Mutating an antibody Fv against MraZ

Target, the transcriptional regulator MraZ: MLLGTFNLTLDNKNRISLPAKLRSFFDSSIVINRGFENCLEIRKPADFESYFQTFNNFPNTQKDTRTLKRLIFANANLVELDSANRILIPNNLISDAKLDKEIVLIGQFDHLEVWDKVQYEQYLASSESLETVAERMKDAK

Starting antibody Fv: VH: QVQLVQSGAEVKKPGSSVKVSCKASGYASTDFYFSWVRQAPGQGLEWIGGIDNKNGKTNYNAKFQGRVTITVDKSTTTAYMELSSLRSEDTAVYFCARAVKFTYSLVPTVWGQGTTVTVSS VL: DIQMTQSPSSLSASVGDRVTITCKASQSIDDDIAWYQQKPGKAPKFLIYANYLKRSGVPDRFSGSGSGTDFTLTISSLQPEDFATYFCQQVYSTPYTFGQGTKLEIK

Computed backbone of the complex, before any changes:
Amino acid sequence: MLLGTFNLTLDNKNRISLPAKLRSFFDSSIVINRGFENCLEIRKPADFESYFQTFNNFPNTQKDTRTLKRLIFANANLVELDSANRILIPNNLISDAKLDKEIVLIGQFDHLEVWDKVQYEQYLASSESLETVAERMKDAK
Amino acid sequence: QVQLVQSGAEVKKPGSSVKVSCKASGYASTDFYFSWVRQAPGQGLEWIGGIDNKNGKTNYNAKFQGRVTITVDKSTTTAYMELSSLRSEDTAVYFCARAVKFTYSLVPTVWGQGTTVTVSS
Amino acid sequence: DIQMTQSPSSLSASVGDRVTITCKASQSIDDDIAWYQQKPGKAPKFLIYANYLKRSGVPDRFSGSGSGTDFTLTISSLQPEDFATYFCQQVYSTPYTFGQGTKLEIK
Repeated sequence: MLLGTFNLTLDNKNRISLPAKLRSFFDSSIVINRGFENCLEIRKPADFESYFQTFNNFPNTQKDTRTLKRLIFANANLVELDSANRILIPNNLISDAKLDKEIVLIGQFDHLEVWDKVQYEQYLASSESLETVAERMKDAK
Repeated sequence: QVQLVQSGAEVKKPGSSVKVSCKASGYASTDFYFSWVRQAPGQGLEWIGGIDNKNGKTNYNAKFQGRVTITVDKSTTTAYMELSSLRSEDTAVYFCARAVKFTYSLVPTVWGQGTTVTVSS
Repeated sequence: DIQMTQSPSSLSASVGDRVTITCKASQSIDDDIAWYQQKPGKAPKFLIYANYLKRSGVPDRFSGSGSGTDFTLTISSLQPEDFATYFCQQVYSTPYTFGQGTKLEIK
């Protein structure tokens, strides 16, 4: 179970170090893909396959289904962690998430989100309160 | 940095055995699958079998069952493939690979440099 | 055993060409196919699993497609470094069989 918020630095070779608290969750390989709101997502390979399978319930004949699959999966990459538990982030994903030097890594139970720190702070500043979002989700039946 | 290093080339006589080693290094975790694949000169790739490093469970291609033994030394993260009763058609390059486990699939993603085994009288 | 029939066995092409390589399984393997590139004297190099998952560093010009029994690897604009032999592999059930390979040569 992946929990917590971690402030990291992207090094000059586009690598981030996986925090020690999270290392036992992962093997030597991860899958990284584009997420929503221009973050990136990191999963174990088997968890990524399970995530992919959740999209098999949507008809491929719908344009929005095909578009969503292309946006998420066309940029999915298998990455080997090095012995120092560093993740090399592919250049196209650096661009997609607008990653600069300072990175925020967020545990989301079964995956991690990777954000540019400035983009994440802007996202939070524009977001509704926890109470407002929770009330809307309760009413959406 | 992440790599599989195999033992050196071997020249063998028919009827003998060969044991090829494959040491994994530079990995963050030691829990993964080894696969063994061979390639005869000018030929395609043939899956021999594999072993789960964590629990020692093996799977073999039935073509090699009874002649092949795959083992692992978990303490050194080294896999071994032993092929017995060698014949001239066993002349090939033998590769080990680390496989990534998906829900129902094992995908060889990192390969060793290969070990040439020549069987001749 | 699931047979993987790969075609063509060899192909001559020029830099900038679009190339397609096909692989046909003797029974459905869902999307459980892997593609590899092999240069002479070297080990195979993993490219793509299940059409969508690429090894980090694989260029965008490489793409996979297909499902069930019919699969295709496409290289949209050949580069000099792409001249190699390409293999498919089914990873659906043991033994994990390979196609016979496609040798891609410079014209």

The site on MraZ includes a helix bearing Pro45, Phe48, Glu49 and Phe52, a strand from Asn77 to Glu80, and loops around Ser28 and Ser83. Heavy CDR-H1 meets the loops, while heavy CDR-H3 and light CDR-L2 share the helix and strand. Antibody residues are marked heavy or light and numbered sequentially along each chain. All structures and effects of mutations here are inferred by computation, not measured. Each step starts from the parent sequence, meaning the best design so far.

1. Is predicted binding diminished in the heavy Ala28→Ser variant? No, it is about the same. Alanine only grazes the target loops, whereas serine hydrogen-bonds to target Asn85. Heavy Arg98 loses its bond to target Ser29, perhaps offsetting that gain, and the parent sequence stays.

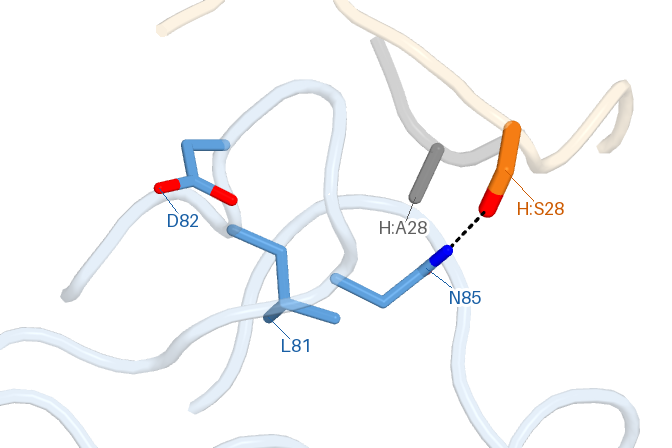
Heavy Ala28→Ser, with the old side chain gray, the new one orange, and target Leu81, Asp82 and Asn85 blue. In every panel, a dashed line is a polar contact in that particular model; the text counts only contacts that most of the models share.

2. How does modelled binding shift, if at all, with light Leu53→Lys? It shifts sharply downward. Leucine nestles against target Val31, Ala76, Asn77 and Leu78; with lysine, the antibody cannot be placed reliably. This largely nonpolar patch probably resists burying a charge, and leucine stays.

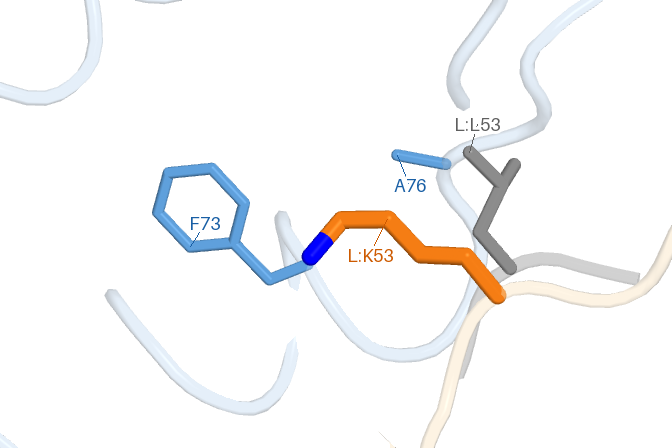
Light Leu53→Lys near target Phe73 and Ala76, with the old binder laid onto the new pose.

3. Is heavy Ala28→Leu likely to hurt the interaction? Yes, it is predicted to. Leucine reaches target Phe26, Asp27, Leu81 and Asn85, but heavy Arg98 again loses its bond to target Ser29. The extra bulk may reseat the loop unfavorably despite the added contact, so alanine stays.

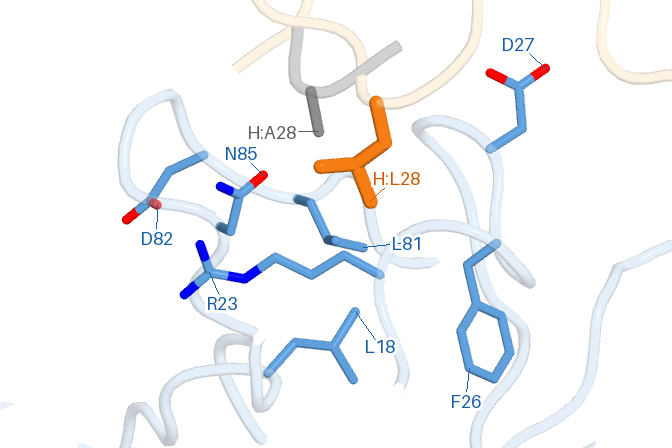
Heavy Ala28→Leu among target Phe26, Asp27, Leu81 and Asn85.

4. How does light Tyr52→Phe look for binding? Unremarkable, with predicted binding about unchanged. Both rings lie against target Phe48 and Phe52, and phenylalanine also reaches target Phe73. The hydroxyl seems to matter little in this aromatic cluster, and the mutation is not kept.

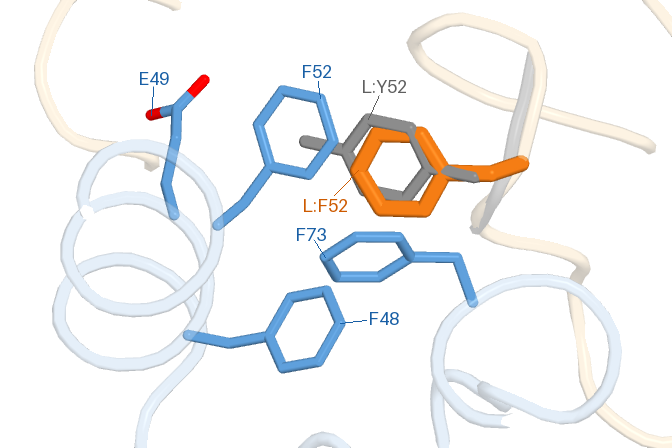
Light Tyr52→Phe with target Phe48, Glu49, Phe52 and Phe73.

5. What is the expected outcome of heavy Tyr27→Asp? Probably much weaker binding. Tyrosine rests on target Ser28, while the aspartate variant yields no trustworthy arrangement of the complex. Losing the ring may unsettle CDR-H1, and nearby target Glu80 may repel the new charge. Tyrosine stays.

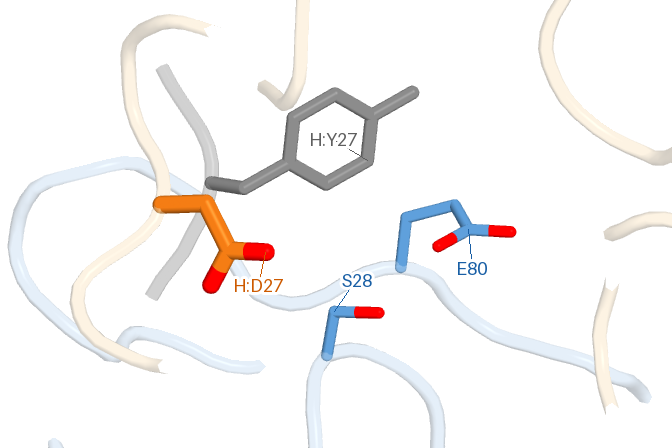
Heavy Tyr27→Asp with target Ser28 and Glu80.

6. Is predicted binding diminished in the light Asp32→Tyr variant? No, it is enhanced. Aspartate holds a negative charge close to target Glu49, whereas neutral tyrosine merely brushes that residue. The gain probably reflects relief of repulsion more than new packing. Light Tyr32 joins the parent sequence.

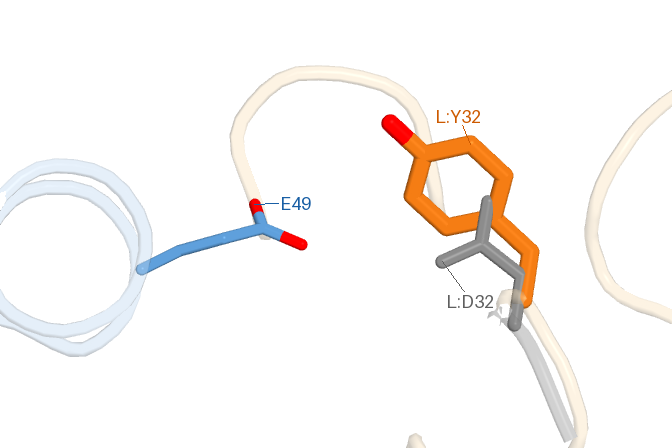
Light Asp32→Tyr beside target Glu49.

7. How does modelled binding shift with heavy Tyr104→Leu / light Ser56→Ile? It shifts upward, and both mutations are carried forward. Either residue at heavy 104 hardly meets target Glu49. Light Ile56 keeps serine's backbone hydrogen bond to target Leu78 and adds nonpolar packing against target Val79, Leu88 and Pro90. That is a plausible source of the gain, though this step alone cannot divide the credit.

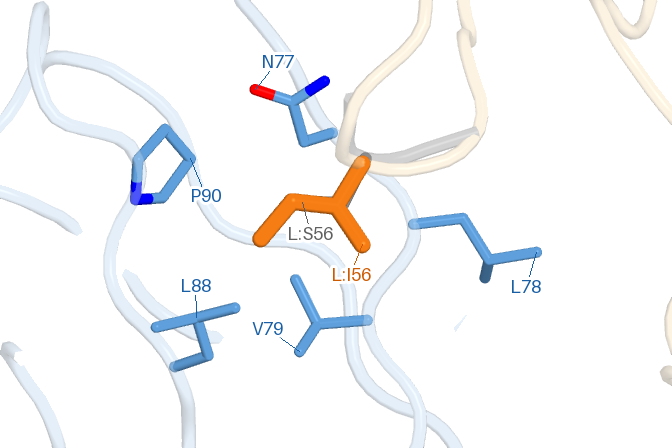
Light Ser56→Ile with target Leu78, Val79, Leu88 and Pro90.

8. Is light Ile56→Ser likely to hurt the interaction? Yes, predicted binding weakens. The backbone bond to target Leu78 survives, but the packing on target Val79, Leu88 and Pro90 disappears, as does heavy Thr109's bond to target Glu80. Because heavy Leu104 is still present, this reversal isolates a benefit of isoleucine, which stays.

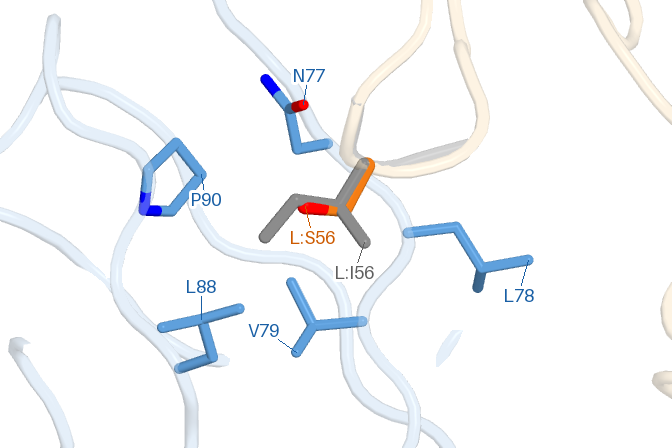
Light Ile56→Ser with target Leu78, Val79, Leu88 and Pro90.

9. How does heavy Ala28→Ser / light Ile56→Ser look for binding? Poor; computed binding deteriorates. Heavy Ser28 trades alanine's contact with target Leu81 for hydrogen bonds to the backbone of target Arg23 and Phe26. Light Ser56 still meets target Val79 but loses target Leu88 and Pro90. The new polar bonds apparently fail to make up for lost packing, and neither mutation is kept.

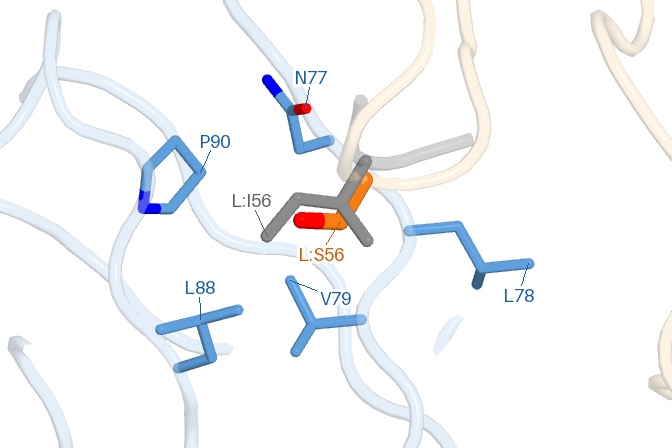
Light Ile56→Ser, one of the paired mutations, near target Val79, Leu88 and Pro90.

10. What is the expected outcome of light Arg55→Ile? Probably unchanged binding. Both side chains only skim target Asn77 and Leu78, so there seems to be little contact to lose and little gained. Other contacts rearrange without net benefit, and the parent sequence stands.

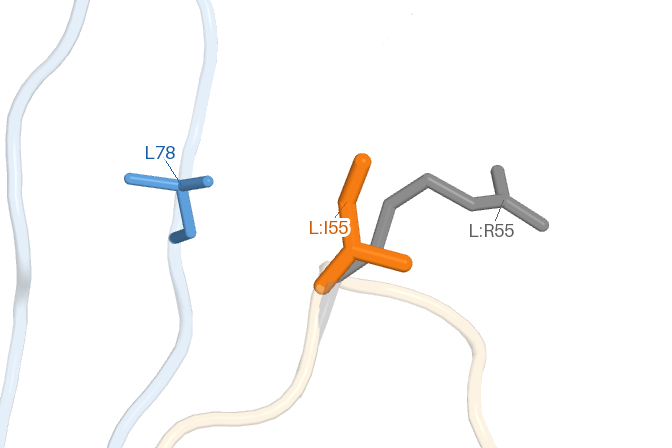
Light Arg55→Ile beside target Leu78.

11. Is predicted binding diminished in the heavy Tyr27→Leu / light Tyr52→Trp variant? Yes, slightly. Heavy 27 has only glancing contact with target Ser28 and Ser83 before and after, and light Trp52 keeps the packing on target Phe48 and Phe52. Heavy Gly26 loses its backbone bond to target Ser83, but neither mutation can be singled out. Both are dropped.

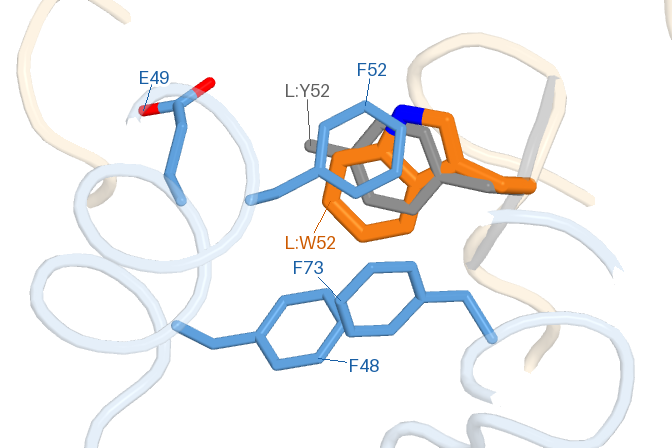
Light Tyr52→Trp with target Phe48, Glu49, Phe52 and Phe73.

12. How does modelled binding shift with light Tyr52→Phe / light Ile56→Ser? It shifts downward. Phenylalanine adds target Phe73 to the ring's contacts, while serine gives up target Val79, Leu88 and Pro90. Given their separate results in steps 4 and 8, serine is the likelier cause. The parent sequence stays.

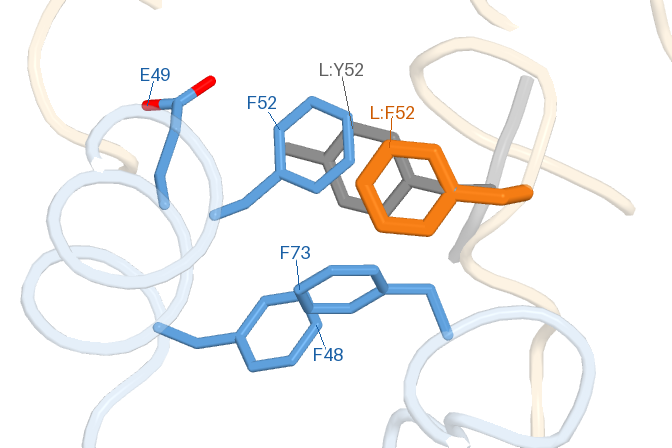
Light Tyr52→Phe, one of the paired mutations, near target Phe48, Phe52 and Phe73.

13. Is light Arg55→His likely to hurt the interaction? No, it is predicted to help. Where arginine scarcely engages the strand, histidine lies against target Leu78 and Glu80 and hydrogen-bonds to the latter. Light Lys54 also gains a backbone hydrogen bond to target Asn77. Target Glu80 loses its salt bridge with heavy Arg98 and its bond with heavy Thr109, but the compact ring's fit seems to outweigh this. Light His55 is carried forward.

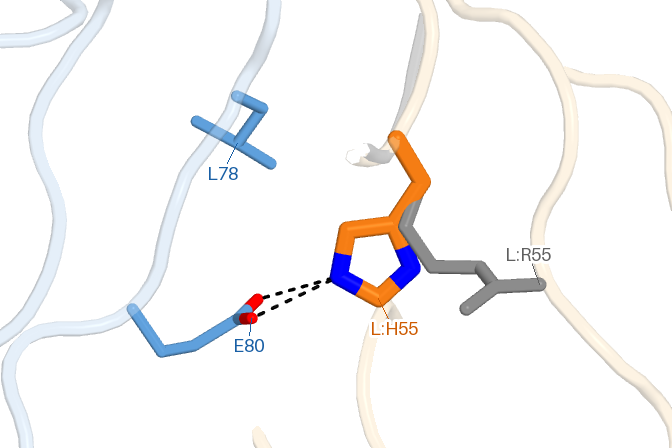
Light Arg55→His with target Leu78 and Glu80.

14. How does light Lys54→Leu look for binding? Poor; predicted binding falls. The backbone bond to target Leu78 remains, while the bond to target Asn77 gives way to one with target Ala76. Farther off, heavy Gly26 and Tyr27 lose their holds on target Ser83 and Ser28. The local contacts do not clearly explain the decline. Lysine stays.

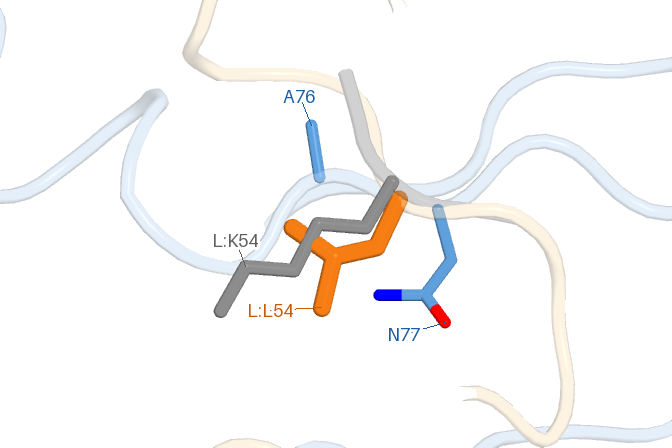
Light Lys54→Leu with target Ala76 and Asn77.

15. What is the expected outcome of light His55→Tyr? Probably about the same binding. Tyrosine covers target Leu78 and Glu80 as histidine does, but without the hydrogen bond. Ring packing may therefore matter more than that bond, although new heavy-chain contacts with target Leu81 and Asp82 could be compensating. Histidine stays.

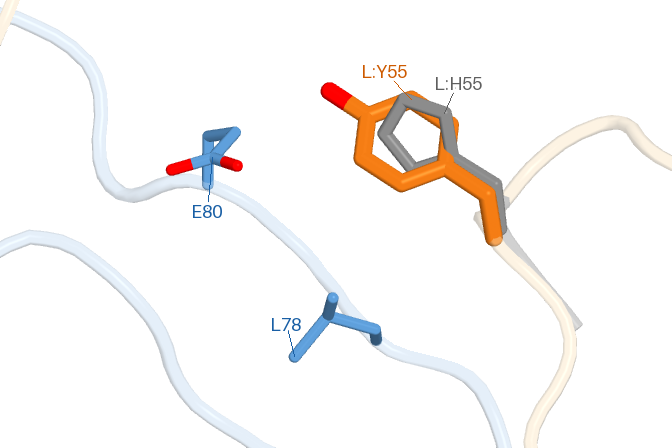
Light His55→Tyr with target Leu78 and Glu80.

16. Is predicted binding diminished in the heavy Ala28→Glu / heavy Arg98→Ser variant? Yes, it is. Heavy 28 moves its contact from target Ser83 to Asn85, and heavy Ser98 loses arginine's hydrogen bonds to target Ser28 and Ser29. Both mutations make the antibody more negative beside an acidic surface, so either could contribute. Neither is kept.

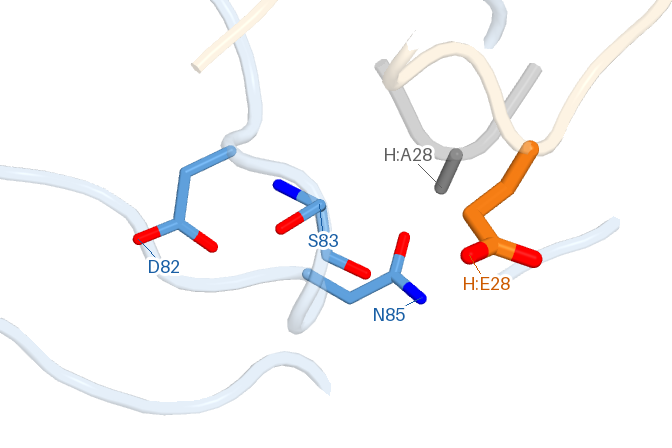
Heavy Ala28→Glu with target Asp82, Ser83 and Asn85.

17. How does modelled binding shift, if at all, with heavy Leu104→Tyr? It hardly shifts. Both residues sit at the fringe of target Glu49, which supports light Ile56 as the source of the gain in step 7. The parent sequence keeps leucine.

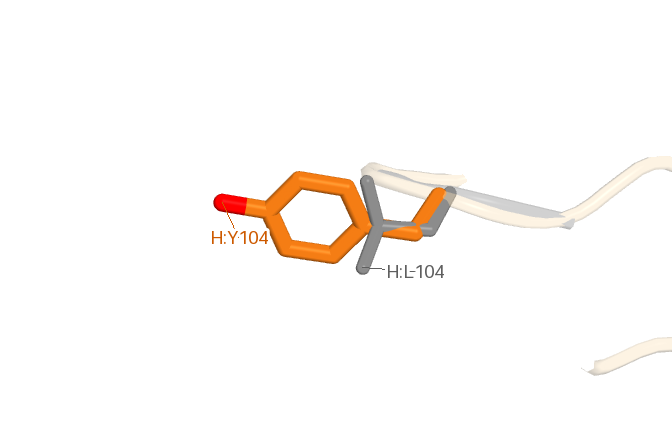
Heavy Leu104→Tyr, with no target residue close enough to be drawn.

The best design overall is the one from step 13, carrying heavy Tyr104→Leu / light Asp32→Tyr / light Arg55→His / light Ser56→Ile. It is predicted to bind far better than the starting antibody, and its interface is modelled with confidence.

Final antibody Fv: VH: QVQLVQSGAEVKKPGSSVKVSCKASGYASTDFYFSWVRQAPGQGLEWIGGIDNKNGKTNYNAKFQGRVTITVDKSTTTAYMELSSLRSEDTAVYFCARAVKFTLSLVPTVWGQGTTVTVSS VL: DIQMTQSPSSLSASVGDRVTITCKASQSIDDYIAWYQQKPGKAPKFLIYANYLKHIGVPDRFSGSGSGTDFTLTISSLQPEDFATYFCQQVYSTPYTFGQGTKLEIK

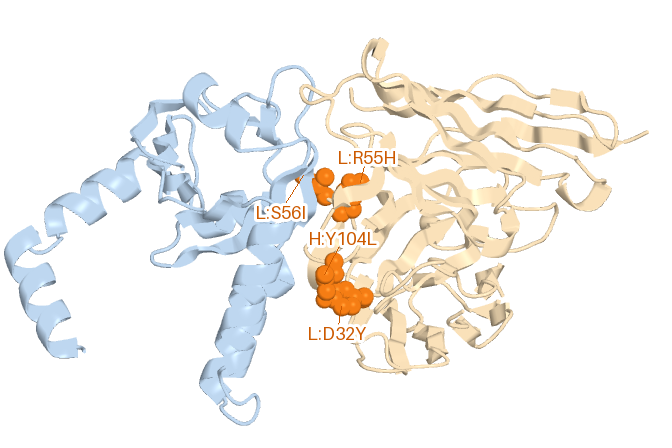
The final complex, with MraZ pale blue, the antibody pale orange, and side chains that differ from the start as orange spheres.

What, then, does MraZ want from a binder? The predictions favor a CDR-L2 that pairs its backbone with target Leu78 and packs side chains around it. That means leucine at light 53, a ring such as histidine or tyrosine at light 55, and a nonpolar residue such as isoleucine at light 56 to reach target Val79, Leu88 and Pro90. Lysine is preferred to leucine at light 54, and either tyrosine or phenylalanine at light 52 suits the target's aromatic cluster.

On the heavy chain, they favor keeping Tyr27, a small residue at 28 and probably Arg98, while 104 accepts leucine or tyrosine. Heavy Val100, Phe102 and Thr103 hold the helix around target Pro45 and Glu49 in the model, though no step tests them. The predictions disfavor a buried charge at light 53, bulk at heavy 28, and acidic residues near target Glu49 or Glu80.